# Editing a nanobody against a DUF1492 domain-containing protein

The target is a DUF1492 domain-containing protein from Succinivibrionaceae.

Target sequence: MNAKEFLSRGINLERHVRNLTNEIEHYRSLVNNCSVTYSDMPKSTTENYKLEDCTQKIIDLQKELSDAMADLVDVKCAITRAIHKIGNYDYEDLLVKRYVFCETWEKIAEDMNYELRYIHKLHGKALRELKFFS

Starting nanobody, numbered sequentially rather than by an antibody scheme: QLQLVESGGGLVQPGGSLRLSCEASGFDVGKYSMGWYRQAPGKQRELVAFIRGKYVIFYADSVKGRFTISRDNAKNTVYLQMNSLRPEDTAIYYCATGEDMLLILGGEPDYWGKGTPVTVSS

Structure prediction before any mutation:
């Protein structure tokens, strides 16, 4: 297994969770607009069908979000446990910031008070200490 | 009690395909980490593919693009589709499971099947 590939799964899955959250908010906005728009008039069968479609879509997305969040917790726990086996404070701090908190390289350099070039050097060293399957 | 029963192994020519099945009883495959392992003669048992939840799937570099792990929760079964088989894929293939994500960290599975032999030769 490539350690960088596995670490990147956490970043990708966090992005997926954010996208699902945004999609749910979008459909909730559509439902609210439908309710307000049609509250003063009798609703047609077609408009009731569209509202039911949006509501069902929200339910489906909430299920997918719940599954994705559960998986994200599992991935981050596995990543965190692997990082803590390294036993080097700087390596662990950097890897946690990058792969658990999903910070940008620029933010990490700022937070650790290192030059960006040195952060990339430190990252290469930290990855060599990281073992998932031993 | 808890059992894992593999099937689908056999003799196949290079370039061929096999589909391995692992039927589980005594637990829900959707709630556990499930892995396929293999052991060639004289070698250590190695992880081939791993599935947990909906989004956590892993393949060993030696099988990426050729093997696909999948799960059918209704049948409580995990599958390994093996395509483009090579002689170096010859091994006994084991289905295995363990609590939580320890398999990702290189932990040992808690439960193993009996194994199904796969031979790839011309």
């Amino acid at each position: 297994m490539n350690a960088k590939e596995f670490l990147s799964r956490g970043i990708n899955l966090e992005r997926h969770v954010r996208n699902l959250t945004n999609e749910i908010e979008h459909y909730r906005s559509l439902v609210n607009n439908c309710s307000v728009t049609y509250s003063d008039m009798p609703k047609s069968t077609t408009e009731n069908y569209k509202l039911e479609d949006c509501t069902q879509k929200i339910i489906d997305l909430q299920k997918e979000l719940s599954d994705a969040m559960a998986d994200l917790v599992d991935v981050k726990c596995a990543i965190t446990r692997a990082i803590h086996k390294i036993g080097n404070y700087d390596y662990e701090d950097l890897l946690v910031k990058r792969y658990v908190f999903c910070e940008t390289w620029e933010k990490i350099a700022e937070d650790m008070n290192y030059e960006l070039r040195y952060i990339h050097k430190l990252h290469g060293k930290a990855l060599r200490e990281l073992k998932f399957f031993s | 009690q808890l059992q894992l029963v593999e099937s689908g192994g056999g003799l196949v020519q290079p370039g061929g395909s096999l589909r391995l099945s692992c039927e589980a009883s005594g637990f829900d495959v959707g709630k556990y980490s499930m892995g396929w392992y293999r052991q060639a003669p004289g070698k250590q048992r190695e992880l081939v593919a791993f599935i947990r939840g909906k989004y956590v799937i892993f393949y060993a570099d030696s099988v990426k693009g050729r093997f696909t792990i999948s799960r059918d929760n209704a049948k409580n079964t995990v599958y390994l589709q093996m395509n483009s088989l090579r002689p170096e894929d010859t091994a006994i293939y084991y289905c295995a499971t363990g609590e939580d994500m320890l398999l990702i960290l290189g932990g040992e599975p808690d439960y193993w099947g009996k194994g199904t032999p796969v031979t790839v030769s011309s």

Every structure and binding outcome here is computed, not measured.

## Lys54 to Val

Does changing Lys54 to Val, in the binder's CDR2 loop, weaken binding? No, predicted binding improves. Both residues make a backbone hydrogen bond to target Asp71, but valine also rests against target Asp67. In CDR3, binder Asp100 gains a salt bridge to target Arg81, and binder Met101 meets target Phe6, so the benefit may be partly indirect. Val54 enters the working design.

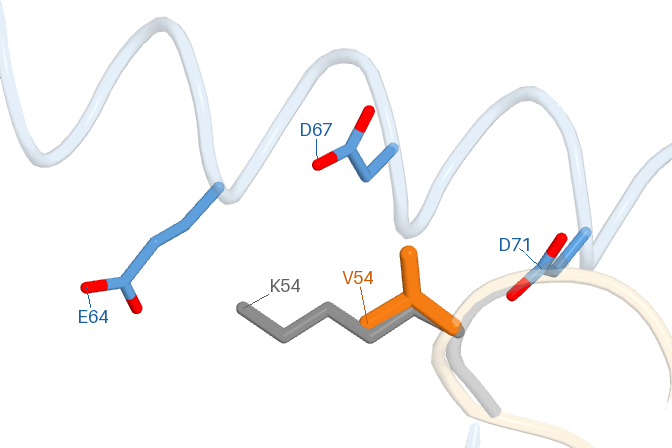
Lys54 to Val, with the old side chain gray, the new one orange, and target Glu64, Asp67 and Asp71 blue. Here and below, any dashes link polar atoms that lie close in one sampled model; the discussion ignores those that don't recur across predictions.

## Leu105 to Met

What happens when the binder carries Leu105 to Met in CDR3? Predicted binding deteriorates. Leucine only grazes target Ala82 and Phe133, whereas methionine lies against target Phe6, Ala78 and Phe132, and binder Leu102 reaches target Arg81. These added contacts do not explain the loss. Leu105 stays.

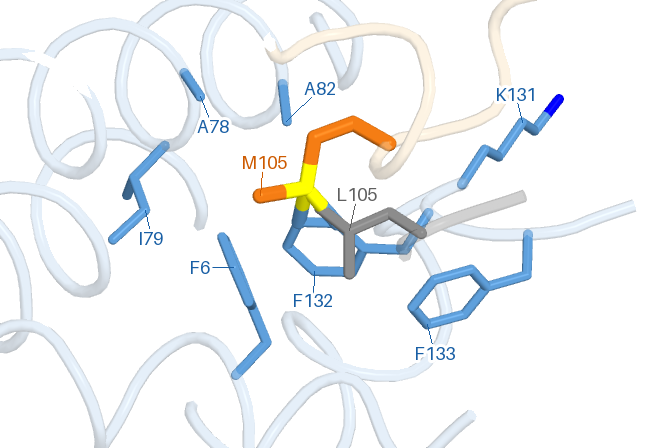
Leu105 to Met among target residues including Phe6, Ala78, Ala82, Phe132 and Phe133.

## Arg52 to Ser

Does Arg52 to Ser, in CDR2, tend to improve or spoil binding? It spoils predicted binding badly. Arginine lies against target Asp74 and forms a salt bridge with it. Serine is short and uncharged, and the variant cannot be placed reliably, perhaps because that pairing anchors the loop.

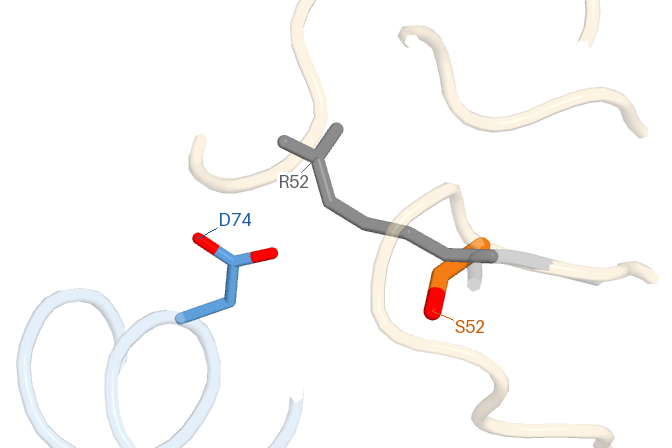
Arg52 to Ser beside target Asp74, with the variant overlaid on the earlier pose.

## Leu105 to Asn

Does Leu105 to Asn make the binder less effective? Yes, far less, according to the prediction. Leucine's contact with target Ala82 and Phe133 is light, yet with asparagine no dependable binding arrangement emerges. A polar amide may suit this nonpolar patch poorly, though such light contacts hardly explain so large a drop.

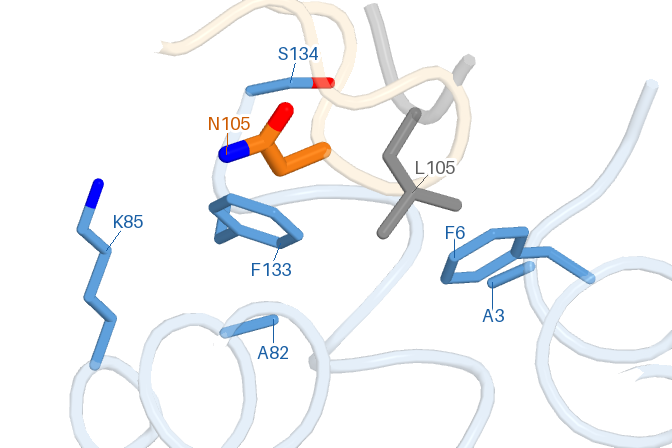
Leu105 to Asn overlaid on the earlier pose, near target Phe6, Ala82, Lys85 and Phe133.

## Val56 to Ile

How does binding respond to Val56 to Ile in CDR2? It is expected to improve. Isoleucine keeps valine's contact with target Asp71 and extends to target Val75. Its extra carbon plausibly covers more hydrophobic surface while preserving the branched shape. The working design now carries Val54 and Ile56.

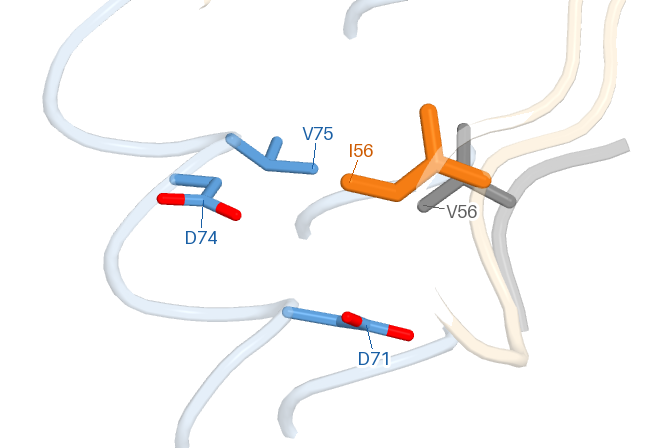
Val56 to Ile with target Asp71, Asp74 and Val75.

## Arg52 to Ala

Is Arg52 to Ala likely to help or hurt? It hurts predicted binding greatly. The packing and salt bridge with target Asp74 disappear, and alanine finds no lasting contact in their place. As with serine, the missing reach and charge are the likely cause.

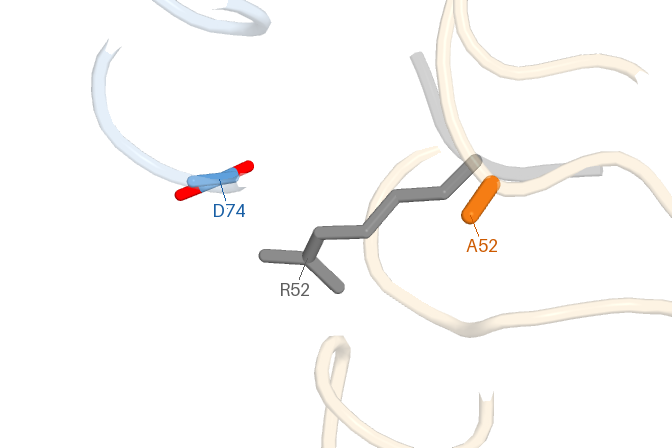
Arg52 to Ala beside target Asp74.

## Tyr55 to Arg

Does Tyr55 to Arg, in CDR2, weaken the binder? Yes, predicted binding falls sharply. Tyrosine nestles against target Leu13, His16, Asp67, Ala68 and Asp71, hydrogen bonding to His16 and, through the backbone, to Asp71. Arginine might seem a match for the nearby acids, but the variant's placement is uncertain. Positive charge apparently cannot replace the ring's fit.

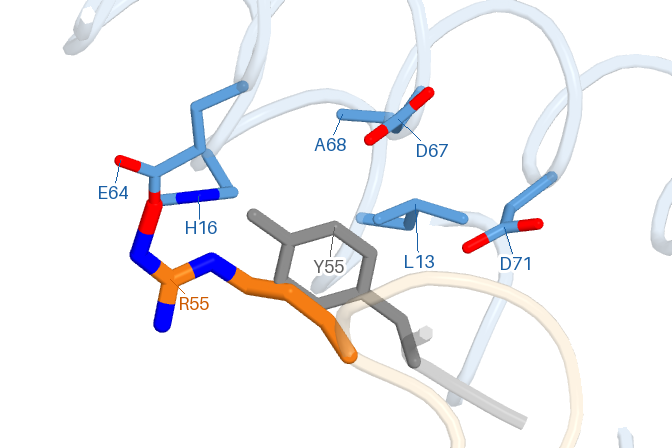
Tyr55 to Arg with target Leu13, His16, Glu64, Asp67, Ala68 and Asp71.

## Leu105 to Glu

What does Leu105 to Glu do to binding? The prediction worsens. In the current working design, leucine sits against target Ala82 and Phe132; glutamate merely brushes target Lys85, Lys131 and Phe133. Binder Phe58 also loses target Phe6 and Arg9, and binder Met101 loses target Ala78. The nearby lysines seem not to repay the lost packing.

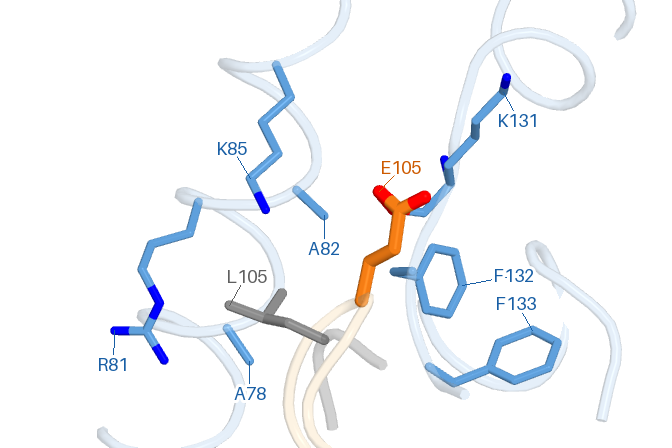
Leu105 to Glu among target residues including Ala82, Lys85, Lys131, Phe132 and Phe133.

## Tyr55 to Gly

Does Tyr55 to Gly tend to strengthen or spoil binding? It is predicted to spoil it severely, leaving no trustworthy pose. Glycine removes the side chain that spans from target Leu13 and His16 to Asp67, Ala68 and Asp71, and may also loosen the loop.

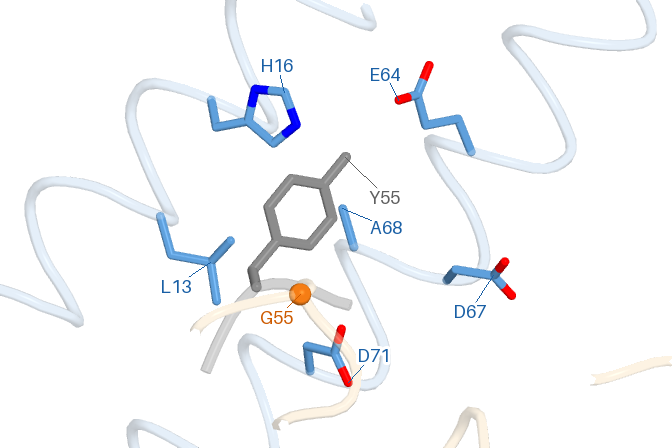
Tyr55 to Gly with target Leu13, His16, Glu64, Asp67, Ala68 and Asp71.

## Ile57 to Thr

Is the binder less effective with Ile57 to Thr in CDR2? Yes, computed binding is weaker. The backbone hydrogen bond to target Arg9 survives, while binder Met101 loses touch with target Ala78. The local contacts offer no explanation, so the effect may be indirect. Ile57 stays.

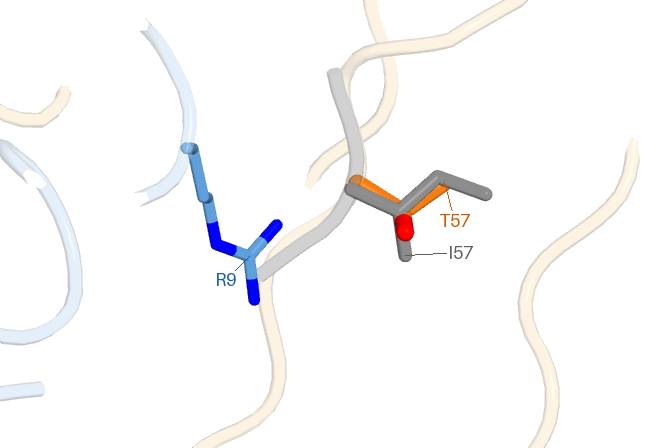
Ile57 to Thr beside target Arg9.

## Gly53 to Asn

What happens with Gly53 to Asn in CDR2? Predicted binding deteriorates steeply. Glycine just skims target Asp71, and with asparagine the binder has no well-defined position. There may be little room for a side chain, or the loop may need a backbone shape that glycine adopts most easily.

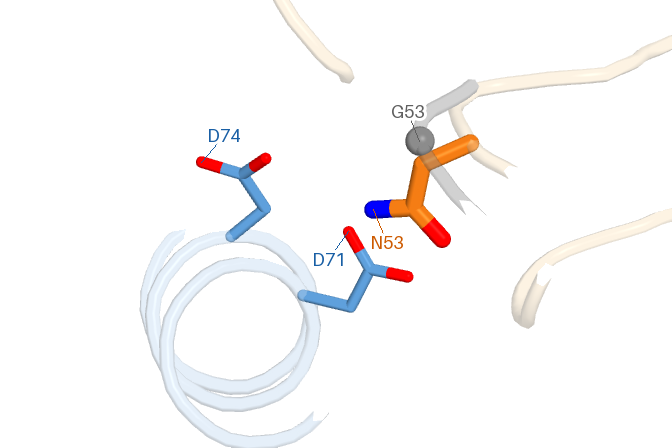
Gly53 to Asn overlaid on the earlier pose, with target Asp71 and Asp74.

## Gly53 to Glu

Would Gly53 to Glu improve or impair binding? It impairs modelled binding heavily. Glycine's faint contact with target Asp71 gives way to an uncertain complex. Repulsion from target Asp71 and Asp74 could contribute, but neutral asparagine also fares badly, which points toward size or backbone geometry.

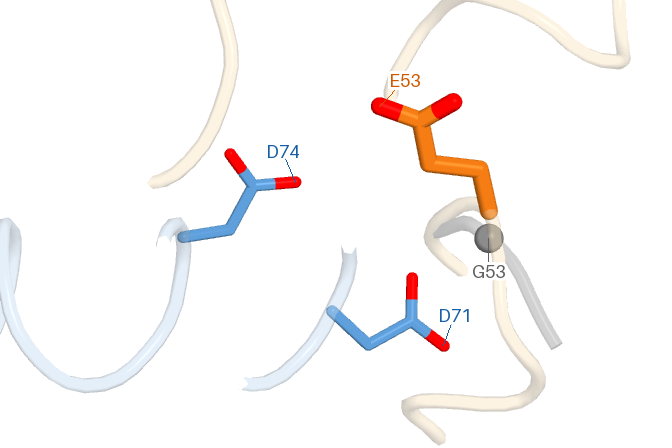
Gly53 to Glu overlaid on the earlier pose, with target Asp71 and Asp74.

## Tyr55 to Asp

Does Tyr55 to Asp reduce binding? Yes, the predicted loss is large, and no reliable placement emerges. Aspartate lacks the ring that meets target Leu13 and His16, and it would bring negative charge near target Asp67 and Asp71, possibly adding repulsion to lost packing.

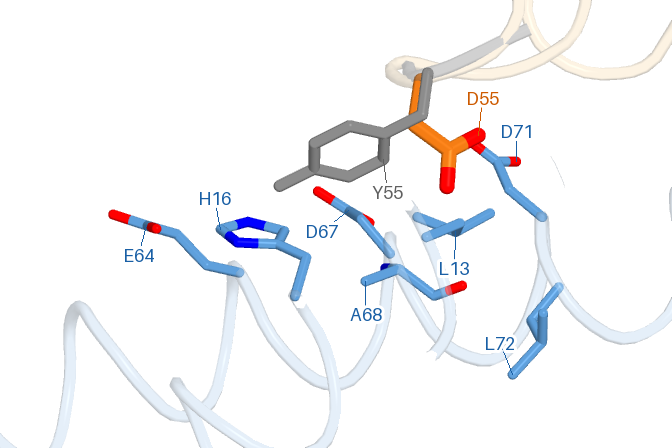
Tyr55 to Asp overlaid on the earlier pose, near target Leu13, His16, Glu64, Asp67 and Asp71.

## Tyr55 to Ile

How does the binder fare with Tyr55 to Ile? Predicted binding is much poorer, and the pose is doubtful. Isoleucine is hydrophobic, but has neither tyrosine's flat ring nor a hydroxyl to offer target His16. A greasy side chain alone seems insufficient here.

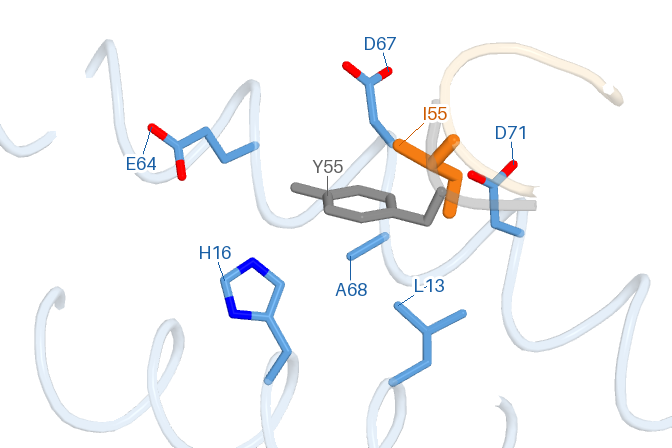
Tyr55 to Ile overlaid on the earlier pose, near target Leu13, His16, Asp67, Ala68 and Asp71.

## Tyr55 to Ala

Does Tyr55 to Ala tend to help or harm binding? It does great harm in the prediction, with no convincing fit to the target. A methyl group is unlikely to span from target Leu13 to Asp71 as tyrosine does. Together, the replacements suggest that this site depends on tyrosine's shape, and perhaps its hydroxyl.

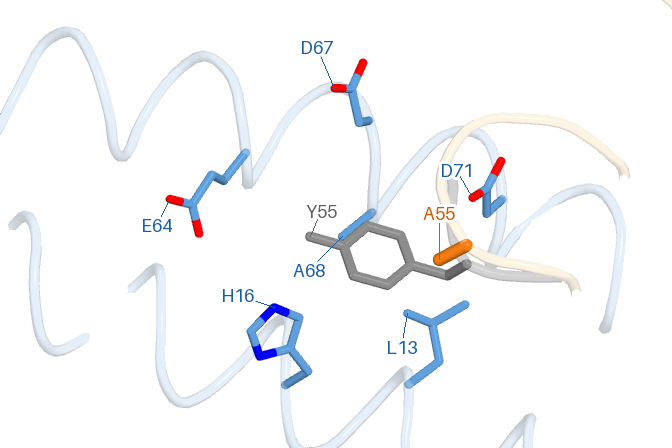
Tyr55 to Ala overlaid on the earlier pose, near target Leu13, His16, Asp67, Ala68 and Asp71.

## Leu103 to Arg

Does Leu103 to Arg, in CDR3, make the binder less effective? No, it is predicted to be more effective. Leucine scarcely reaches target Phe133, and arginine has no persistent target contact. However, neighbouring binder Leu102 gains contacts with target Phe6, Ala78 and Arg81. Binder Ile56 loses target Val75, and binder Arg52 loses its packing against target Asp74 but keeps the salt bridge.

Arginine may favor facing water, helping the loop present Leu102 to the target. Arg103 joins Val54 and Ile56 in the working design.

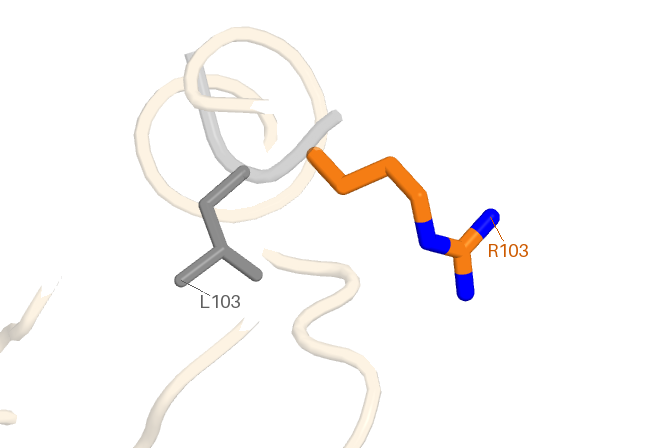
Leu103 to Arg, with no target residue close enough to be drawn.

## Arg52 to Ala, alongside Arg103

What happens when this working design carries Arg52 to Ala? Predicted binding again deteriorates greatly. The salt bridge to target Asp74 is lost, alanine makes no consistent contact, and the binder adopts a different pose. The new CDR3 contacts apparently cannot compensate.

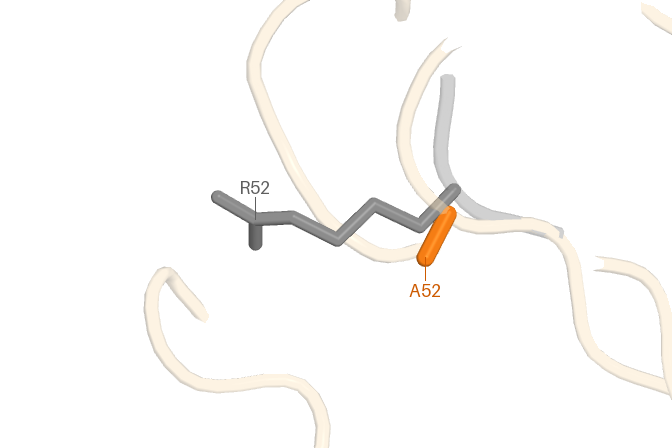
Arg52 to Ala, with the old binder overlaid on the new pose and no target residue close enough to be drawn.

## Leu102 to Asp

Is Leu102 to Asp, in CDR3, likely to improve or spoil binding? It is expected to spoil it. Leucine contacts target Phe6, Ala78, Arg81, Ala82 and Phe132. Aspartate keeps only Ala78 and Arg81, adding a salt bridge to the latter. Binder Ile56 regains target Val75 and binder Asp100 settles against target Arg81, but the lost hydrophobic contact seems to outweigh these gains. Leu102 stays.

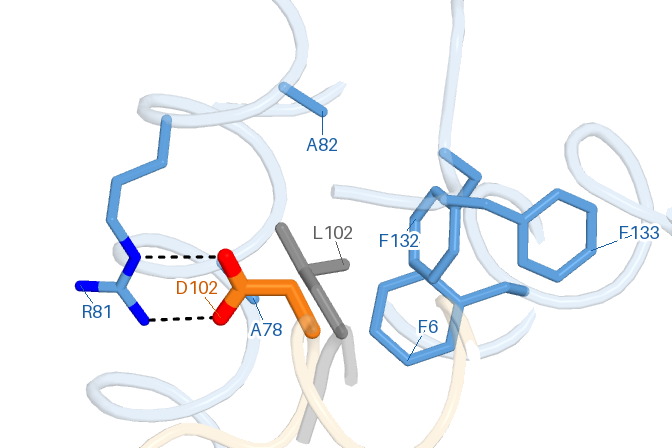
Leu102 to Asp with target Phe6, Ala78, Arg81, Ala82, Phe132 and Phe133.

## The resulting design

The best design combines Lys54 to Val, Val56 to Ile and Leu103 to Arg. Its predicted binding is far better than the starting nanobody's, with moderate confidence in the modelled interface.

Final sequence: QLQLVESGGGLVQPGGSLRLSCEASGFDVGKYSMGWYRQAPGKQRELVAFIRGVYIIFYADSVKGRFTISRDNAKNTVYLQMNSLRPEDTAIYYCATGEDMLRILGGEPDYWGKGTPVTVSS

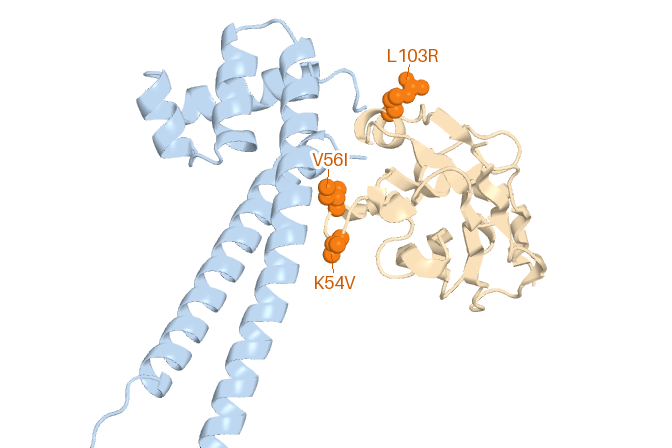
The whole final complex, with the target pale blue, the binder pale orange, and side chains that differ from the start as orange spheres.

## What this target wants from a binder

In the binder's CDR2, the predictions favor a long, positive Arg52 paired with target Asp74, a tiny Gly53, and an aromatic Tyr55 spanning the helical surface from target Leu13 and His16 to Asp71. Branched nonpolar residues suit binder positions 54 and 56, even beside target acids, and isoleucine is preferred to threonine at 57.

In CDR3, they favor hydrophobic coverage around target Phe6, Ala78, Phe132 and Phe133, supplied by binder Met101, Leu102 and Leu105. Leucine beats every alternative tried at 105, even methionine, while arginine suits 103 without a steady target contact. Binder Phe58 adds packing, and binder Lys64 and Asp100 form salt bridges with target Glu5 and Arg81 respectively, though these positions and Met101 remain untested.

The predictions argue most strongly against replacing binder Arg52, Gly53 or Tyr55, or placing asparagine at 105. They also disfavor trading the leucine at 102 or 105 for an acid, even with a positive target residue nearby.